Interviewer: The target is a DUF4325 domain-containing protein from Methanobrevibacter, possibly just one domain: MKTIIIKDLINHSLESNFAAYELFDVINQCPEEDIIIDFTDVTFISRSFAQAYFSKKIKCGKNINEINLSGEAKDFFNTIRRNFE

The starting binder is a nanobody, numbered sequentially along its chain: DVQLVESGGGLVQPGGSLRLSCAASGFTSSLKAMGWFRQAPGKEREFIGAIYWKVDLTYYAVSEKGRFTISRDNSKNTLYLQMNSLRPEDTAVYYCAASDIFAFRYLREEDYYWGQGTLVTVSS

Where does it sit?

Designer: On a mostly helical patch, where target L9, I10, F18, A19 and V26 offer nonpolar surface beside acidic E22 and D25. All structures and outcomes here are computed predictions, untested by experiment.

Interviewer: How do the binder changes K to S at position 32, F to L at 102 and Y to I at 106 affect affinity?

Designer: They are predicted to lower it sharply. Binder K32 only grazes the target, but F102 rests against target L9, I10, A19 and E22, and binder Y106 hydrogen-bonds to target D25. The variant cannot be placed reliably, so blaming the lost rings is only an inference.

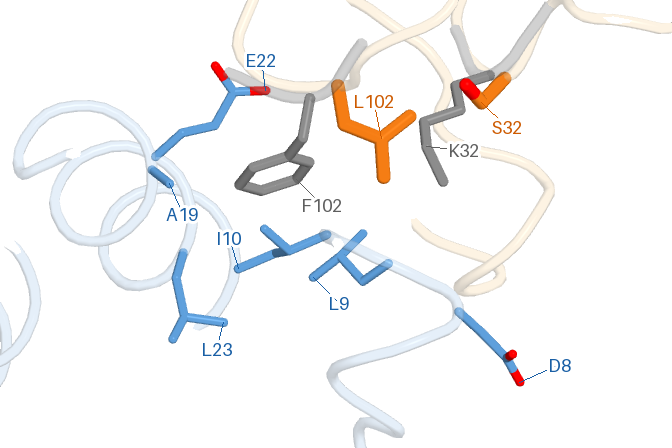
F to L at 102 and K to S at 32, overlaid on the earlier pose, with old side chains gray, new ones orange and target residues, including L9 and I10, blue. Throughout, dashed lines are the polar contacts of just the one model drawn; some don't hold up in repeat predictions, and the text doesn't count them.

Interviewer: How would binding shift with R to F at position 105?

Designer: It is predicted to strengthen, making this the best design so far. The backbone hydrogen bond to target E22 remains, and the ring adds packing against E22 and D25. Even acidic side chains have carbons to cover, which may explain the gain.

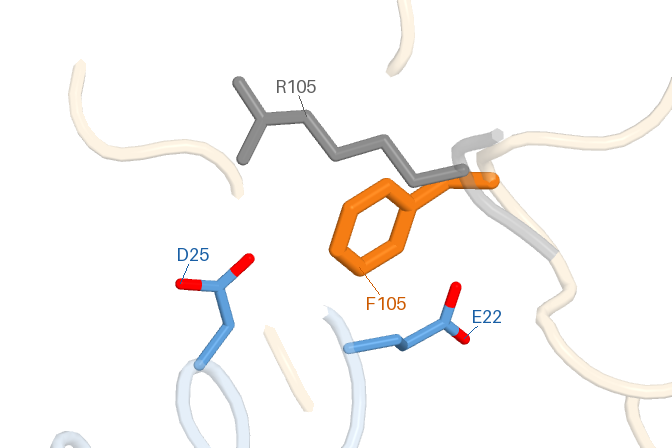
R to F at 105, beside target E22 and D25.

Interviewer: Do S to A at position 99, F to R at 105 and Y to K at 106 raise, lower or preserve binding?

Designer: They greatly lower predicted binding, leaving no trustworthy pose. Binder S99 has no lasting contact, while the two rings cover target F18, Y21, E22 and D25, so losing both may be the cause.

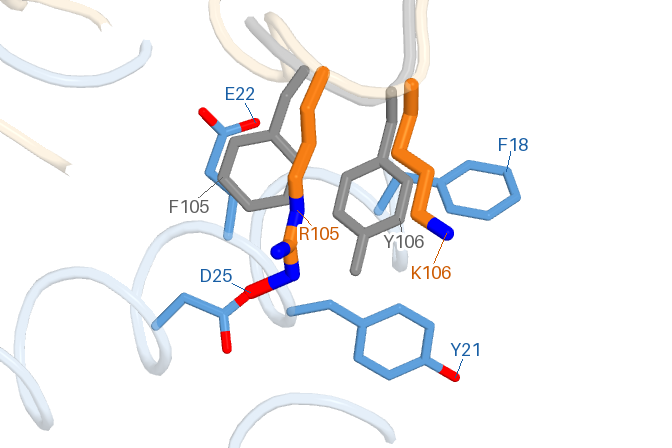
Y to K at 106 and F to R at 105, near target F18, Y21, E22 and D25.

Interviewer: Would L to Y at position 57 leave binding unaffected?

Designer: No, modelled binding drops steeply. Leucine touches target K2, I4 and V26. Tyrosine hydrogen-bonds to the V26 backbone and reaches target C30, but leaves K2 and I4, suggesting it fits this spot poorly.

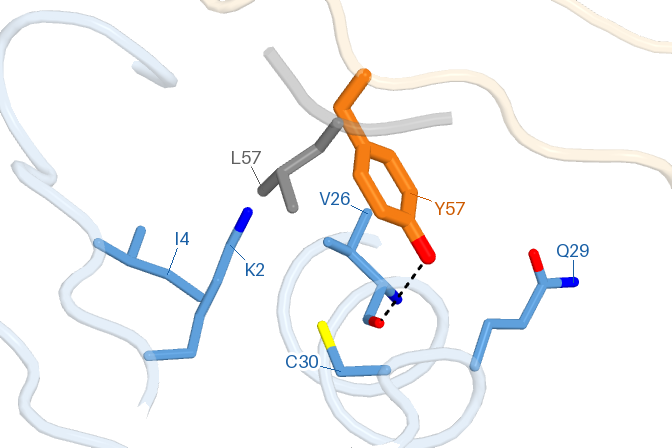
L to Y at 57, among target K2, I4, V26 and C30.

Interviewer: Should F to L at position 102, A to P at 103 and F to R at 105 strengthen or weaken binding?

Designer: They are predicted to weaken it greatly. Leucine keeps target L9 and I10 but loses A19 and E22. Proline touches those two, and arginine forms a salt bridge with target D25, apparently too little to replace two rings.

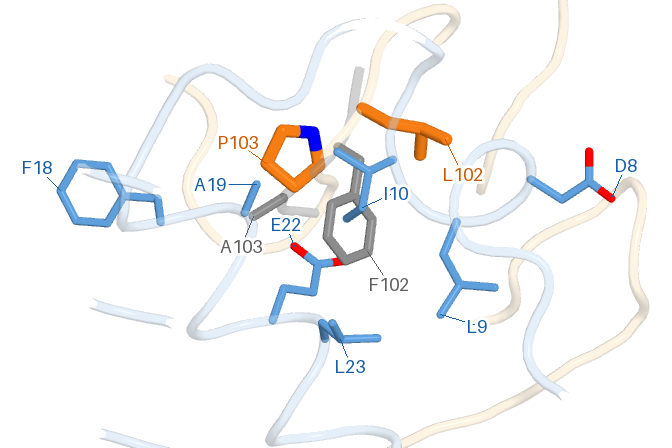
F to L at 102 and A to P at 103, near target L9, I10, A19 and E22.

Interviewer: How does a design with L to I at position 31, A to P at 103 and Y to R at 106 stack up?

Designer: Ahead on predicted binding, so it becomes the best design so far. Position 31 stays out of contact. Proline adds target A19 to alanine's contacts with F18 and E22, and may stiffen the loop. Arginine trades tyrosine's packing for a salt bridge with target D25. No single change can take the credit.

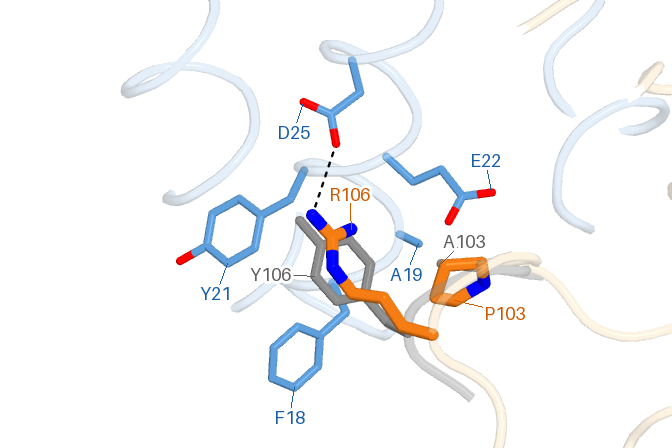
A to P at 103 and Y to R at 106, beside target F18, A19, E22 and D25.

Interviewer: What does F to W at position 102 do to affinity?

Designer: Predicted affinity falls sharply. Tryptophan keeps phenylalanine's partners, reaches target L23 and hydrogen-bonds to the backbone of target A19. Neighbouring binder P103 loses A19, so the larger ring may crowd the loop.

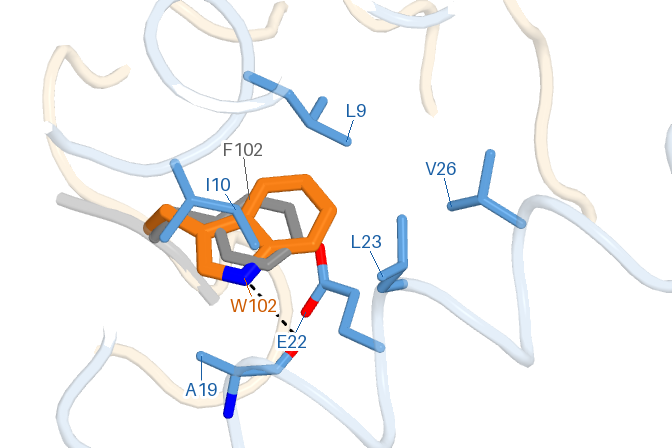
F to W at 102, among target L9, I10, A19 and L23.

Interviewer: How would binding respond to P to F at position 103?

Designer: It is expected to weaken greatly. Both residues touch target F18, A19 and E22, but binder F105 loses its backbone hydrogen bond to E22. A bulky replacement may distort the loop.

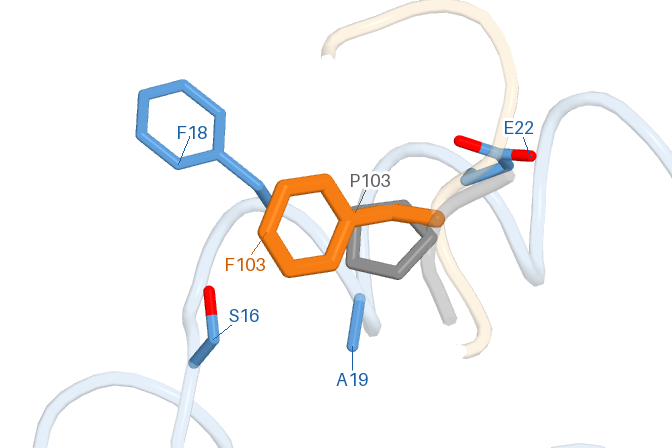
P to F at 103, beside target F18, A19 and E22.

Interviewer: Do P to N at position 103 and F to R at 105 raise, lower or preserve binding?

Designer: They lower it substantially in the prediction. Asparagine retains only target F18, and arginine merely brushes target E22 and D25, without the backbone hydrogen bond. The loop seems to sit less snugly.

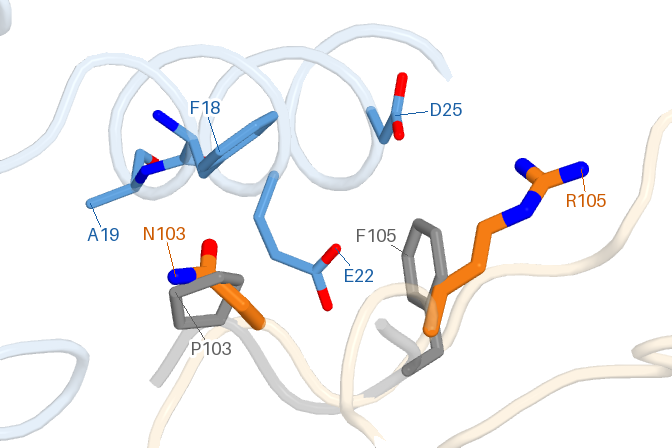
P to N at 103 and F to R at 105, near target F18, A19, E22 and D25.

Interviewer: Is binding unaffected by L to I at position 57 with P to R at 103?

Designer: No, predicted binding plunges, and no dependable pose emerges. Leucine lies against target K2, I4 and V26, and proline against target F18, A19 and E22. A long, charged arginine may not fit there, though isoleucine could also contribute.

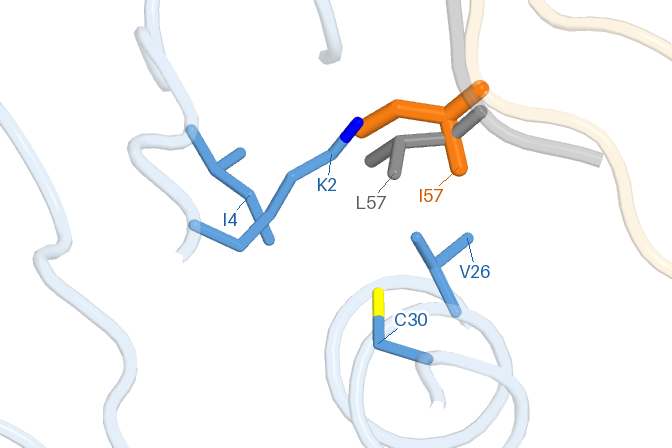
L to I at 57, near target K2, I4 and V26.

Interviewer: Would V to F at position 55, L to I at 57 and Y to F at 59 strengthen or weaken binding?

Designer: The prediction is much weaker binding. Position 55 adds target I4 and I5, position 57 adds target C30, and position 59 loses target V26. Broader contact need not mean better fit, and the culprit is unclear.

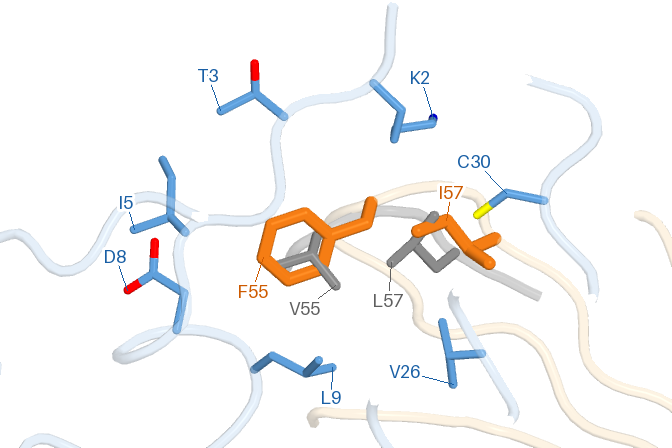
V to F at 55 and L to I at 57, near target I5, D8, L9 and C30.

Interviewer: How does P to Y at position 103 with R to N at 106 compare with the best design so far?

Designer: Far behind on computed binding. Tyrosine keeps proline's partners, but asparagine gives up the salt bridge to target D25, and binder F105 loses its backbone bond to target E22. Both losses plausibly matter.

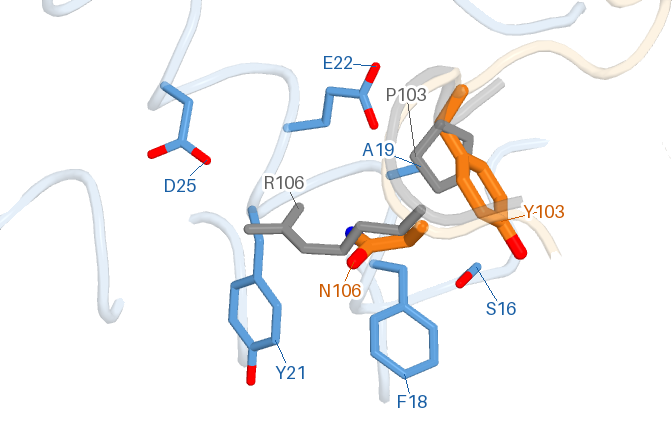
P to Y at 103 and R to N at 106, near target F18, E22 and D25.

Interviewer: How does Y to L at position 52 change affinity?

Designer: It is predicted to lower it greatly. Leucine still meets target L9 and V26 but has no hydroxyl to bond with target E22. Binder Y59 picks up a bond to E22, apparently an inadequate substitute.

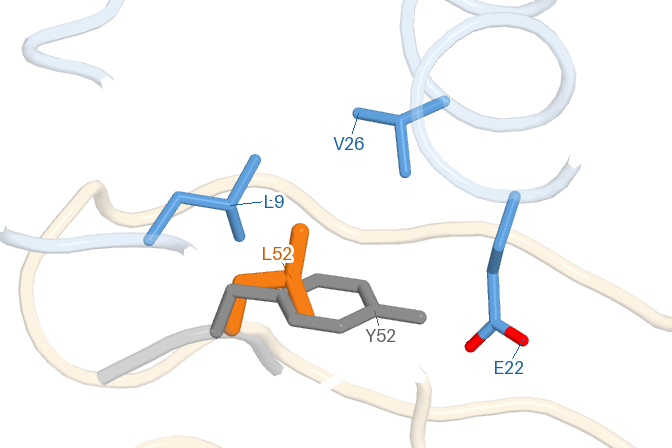
Y to L at 52, beside target L9, E22 and V26.

Interviewer: How would binding shift with K to R at position 32, F to I at 102 and P to H at 103?

Designer: It is expected to weaken severely. Arginine keeps a hydrogen bond to the backbone of target I10, but isoleucine exchanges all of phenylalanine's partners for target N11, and histidine holds only target F18. The lost nonpolar packing is a likely cause.

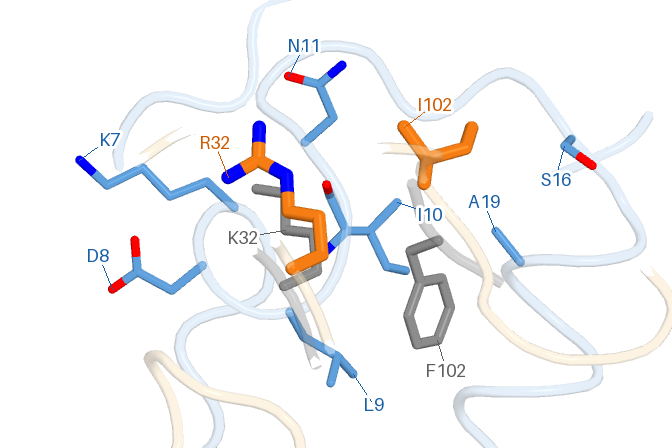
F to I at 102 and K to R at 32, near target L9, I10 and N11.

Interviewer: Do W to I at position 53 and Y to K at 112 raise, lower or preserve binding?

Designer: They raise predicted binding, giving a new best design so far. Neither position steadily touches the target before or after. Binder R106 gains packing against target Y21 and E22 and a backbone hydrogen bond to E22, so the benefit may be indirect.

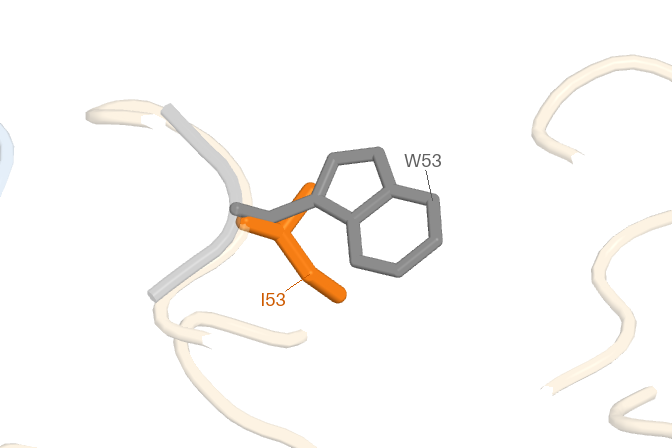
W to I at 53, with no target residue close enough to draw.

Interviewer: Would S to A at position 99 and K to F at 112 leave binding as it is?

Designer: No, modelled binding drops. Neither position has lasting target contact in either design, yet binder R106 loses target Y21 and its backbone bond to E22, again suggesting an effect through loop shape.

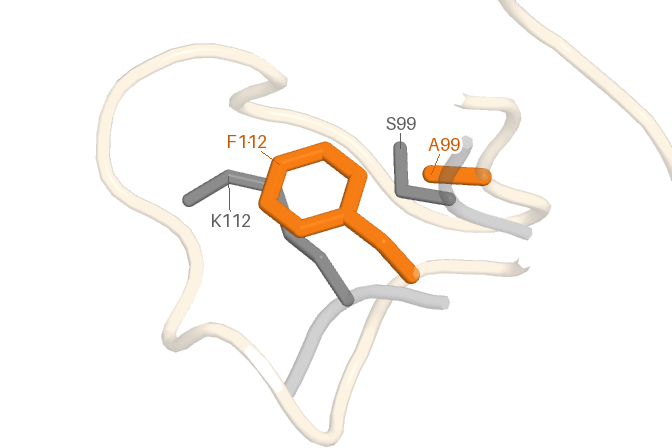
S to A at 99 and K to F at 112, with no target residue close enough to draw.

Interviewer: Should F to V at position 102, F to R at 105 and R to W at 106 strengthen or weaken binding?

Designer: They are predicted to weaken it. Valine reaches only target I10, arginine loses the ring's packing on target E22 and D25, and tryptophan keeps only target F18, forfeiting the salt bridge. Any of these could contribute.

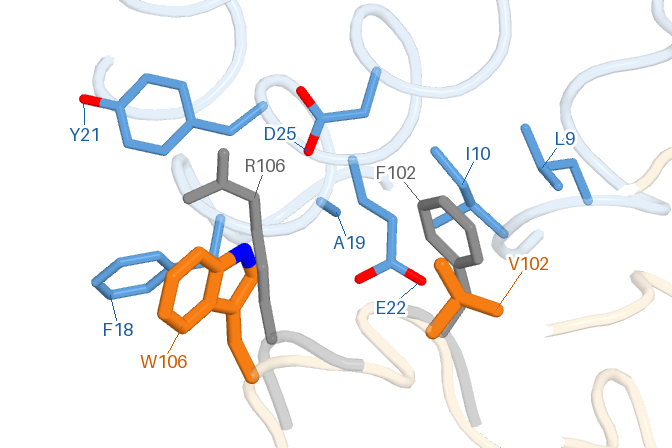
F to V at 102 and R to W at 106, near target I10, F18 and D25.

Interviewer: How does P to L at position 103 with F to L at 104 stack up?

Designer: Far behind in predicted binding. Position 103 still touches target F18, A19 and E22, and 104 keeps its backbone bond to E22. The contacts do not explain the loss.

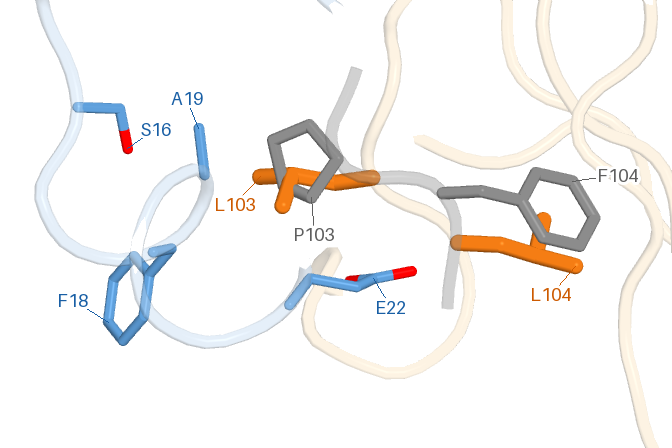
P to L at 103 and F to L at 104, near target F18, A19 and E22.

Interviewer: Which design is best overall?

Designer: The one carrying I31, I53, P103, F105, R106 and K112. It has a confidently modelled interface and far better predicted binding than the start: DVQLVESGGGLVQPGGSLRLSCAASGFTSSIKAMGWFRQAPGKEREFIGAIYIKVDLTYYAVSEKGRFTISRDNSKNTLYLQMNSLRPEDTAVYYCAASDIFPFFRLREEDKYWGQGTLVTVSS

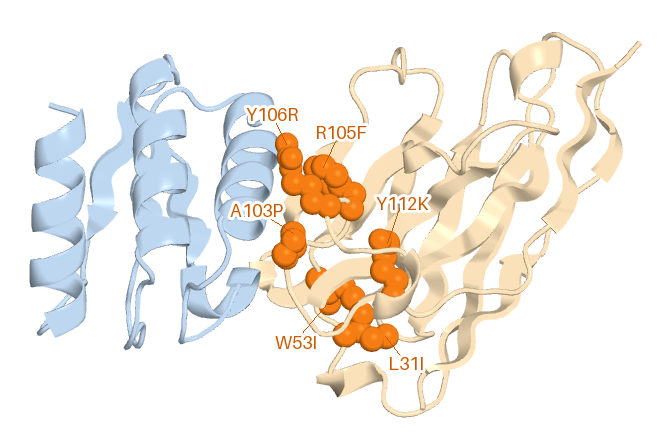
The final complex, with the target pale blue, the binder pale orange and changed side chains as orange spheres.

Interviewer: What does this target want from a binder?

Designer: The predictions favor surrounding target E22 with hydrogen bonds, from tyrosine at binder position 52 and the backbone of 104 to 106. They favor phenylalanine at 102 against target L9, I10 and A19, compact proline at 103, and leucine at 57 against target I4 and V26. Beside target D25, they prefer phenylalanine at 105 for packing and arginine at 106 for charge, though the arginine and proline are only seen arriving with other changes.

They disfavor enlarging 57, 102 or 103, or replacing the tyrosine at 52 with leucine. Designs with a smaller residue at 102 also fall behind. Extra contacts alone do not improve predicted binding, and a loop that fits closely around target E22 appears to matter more.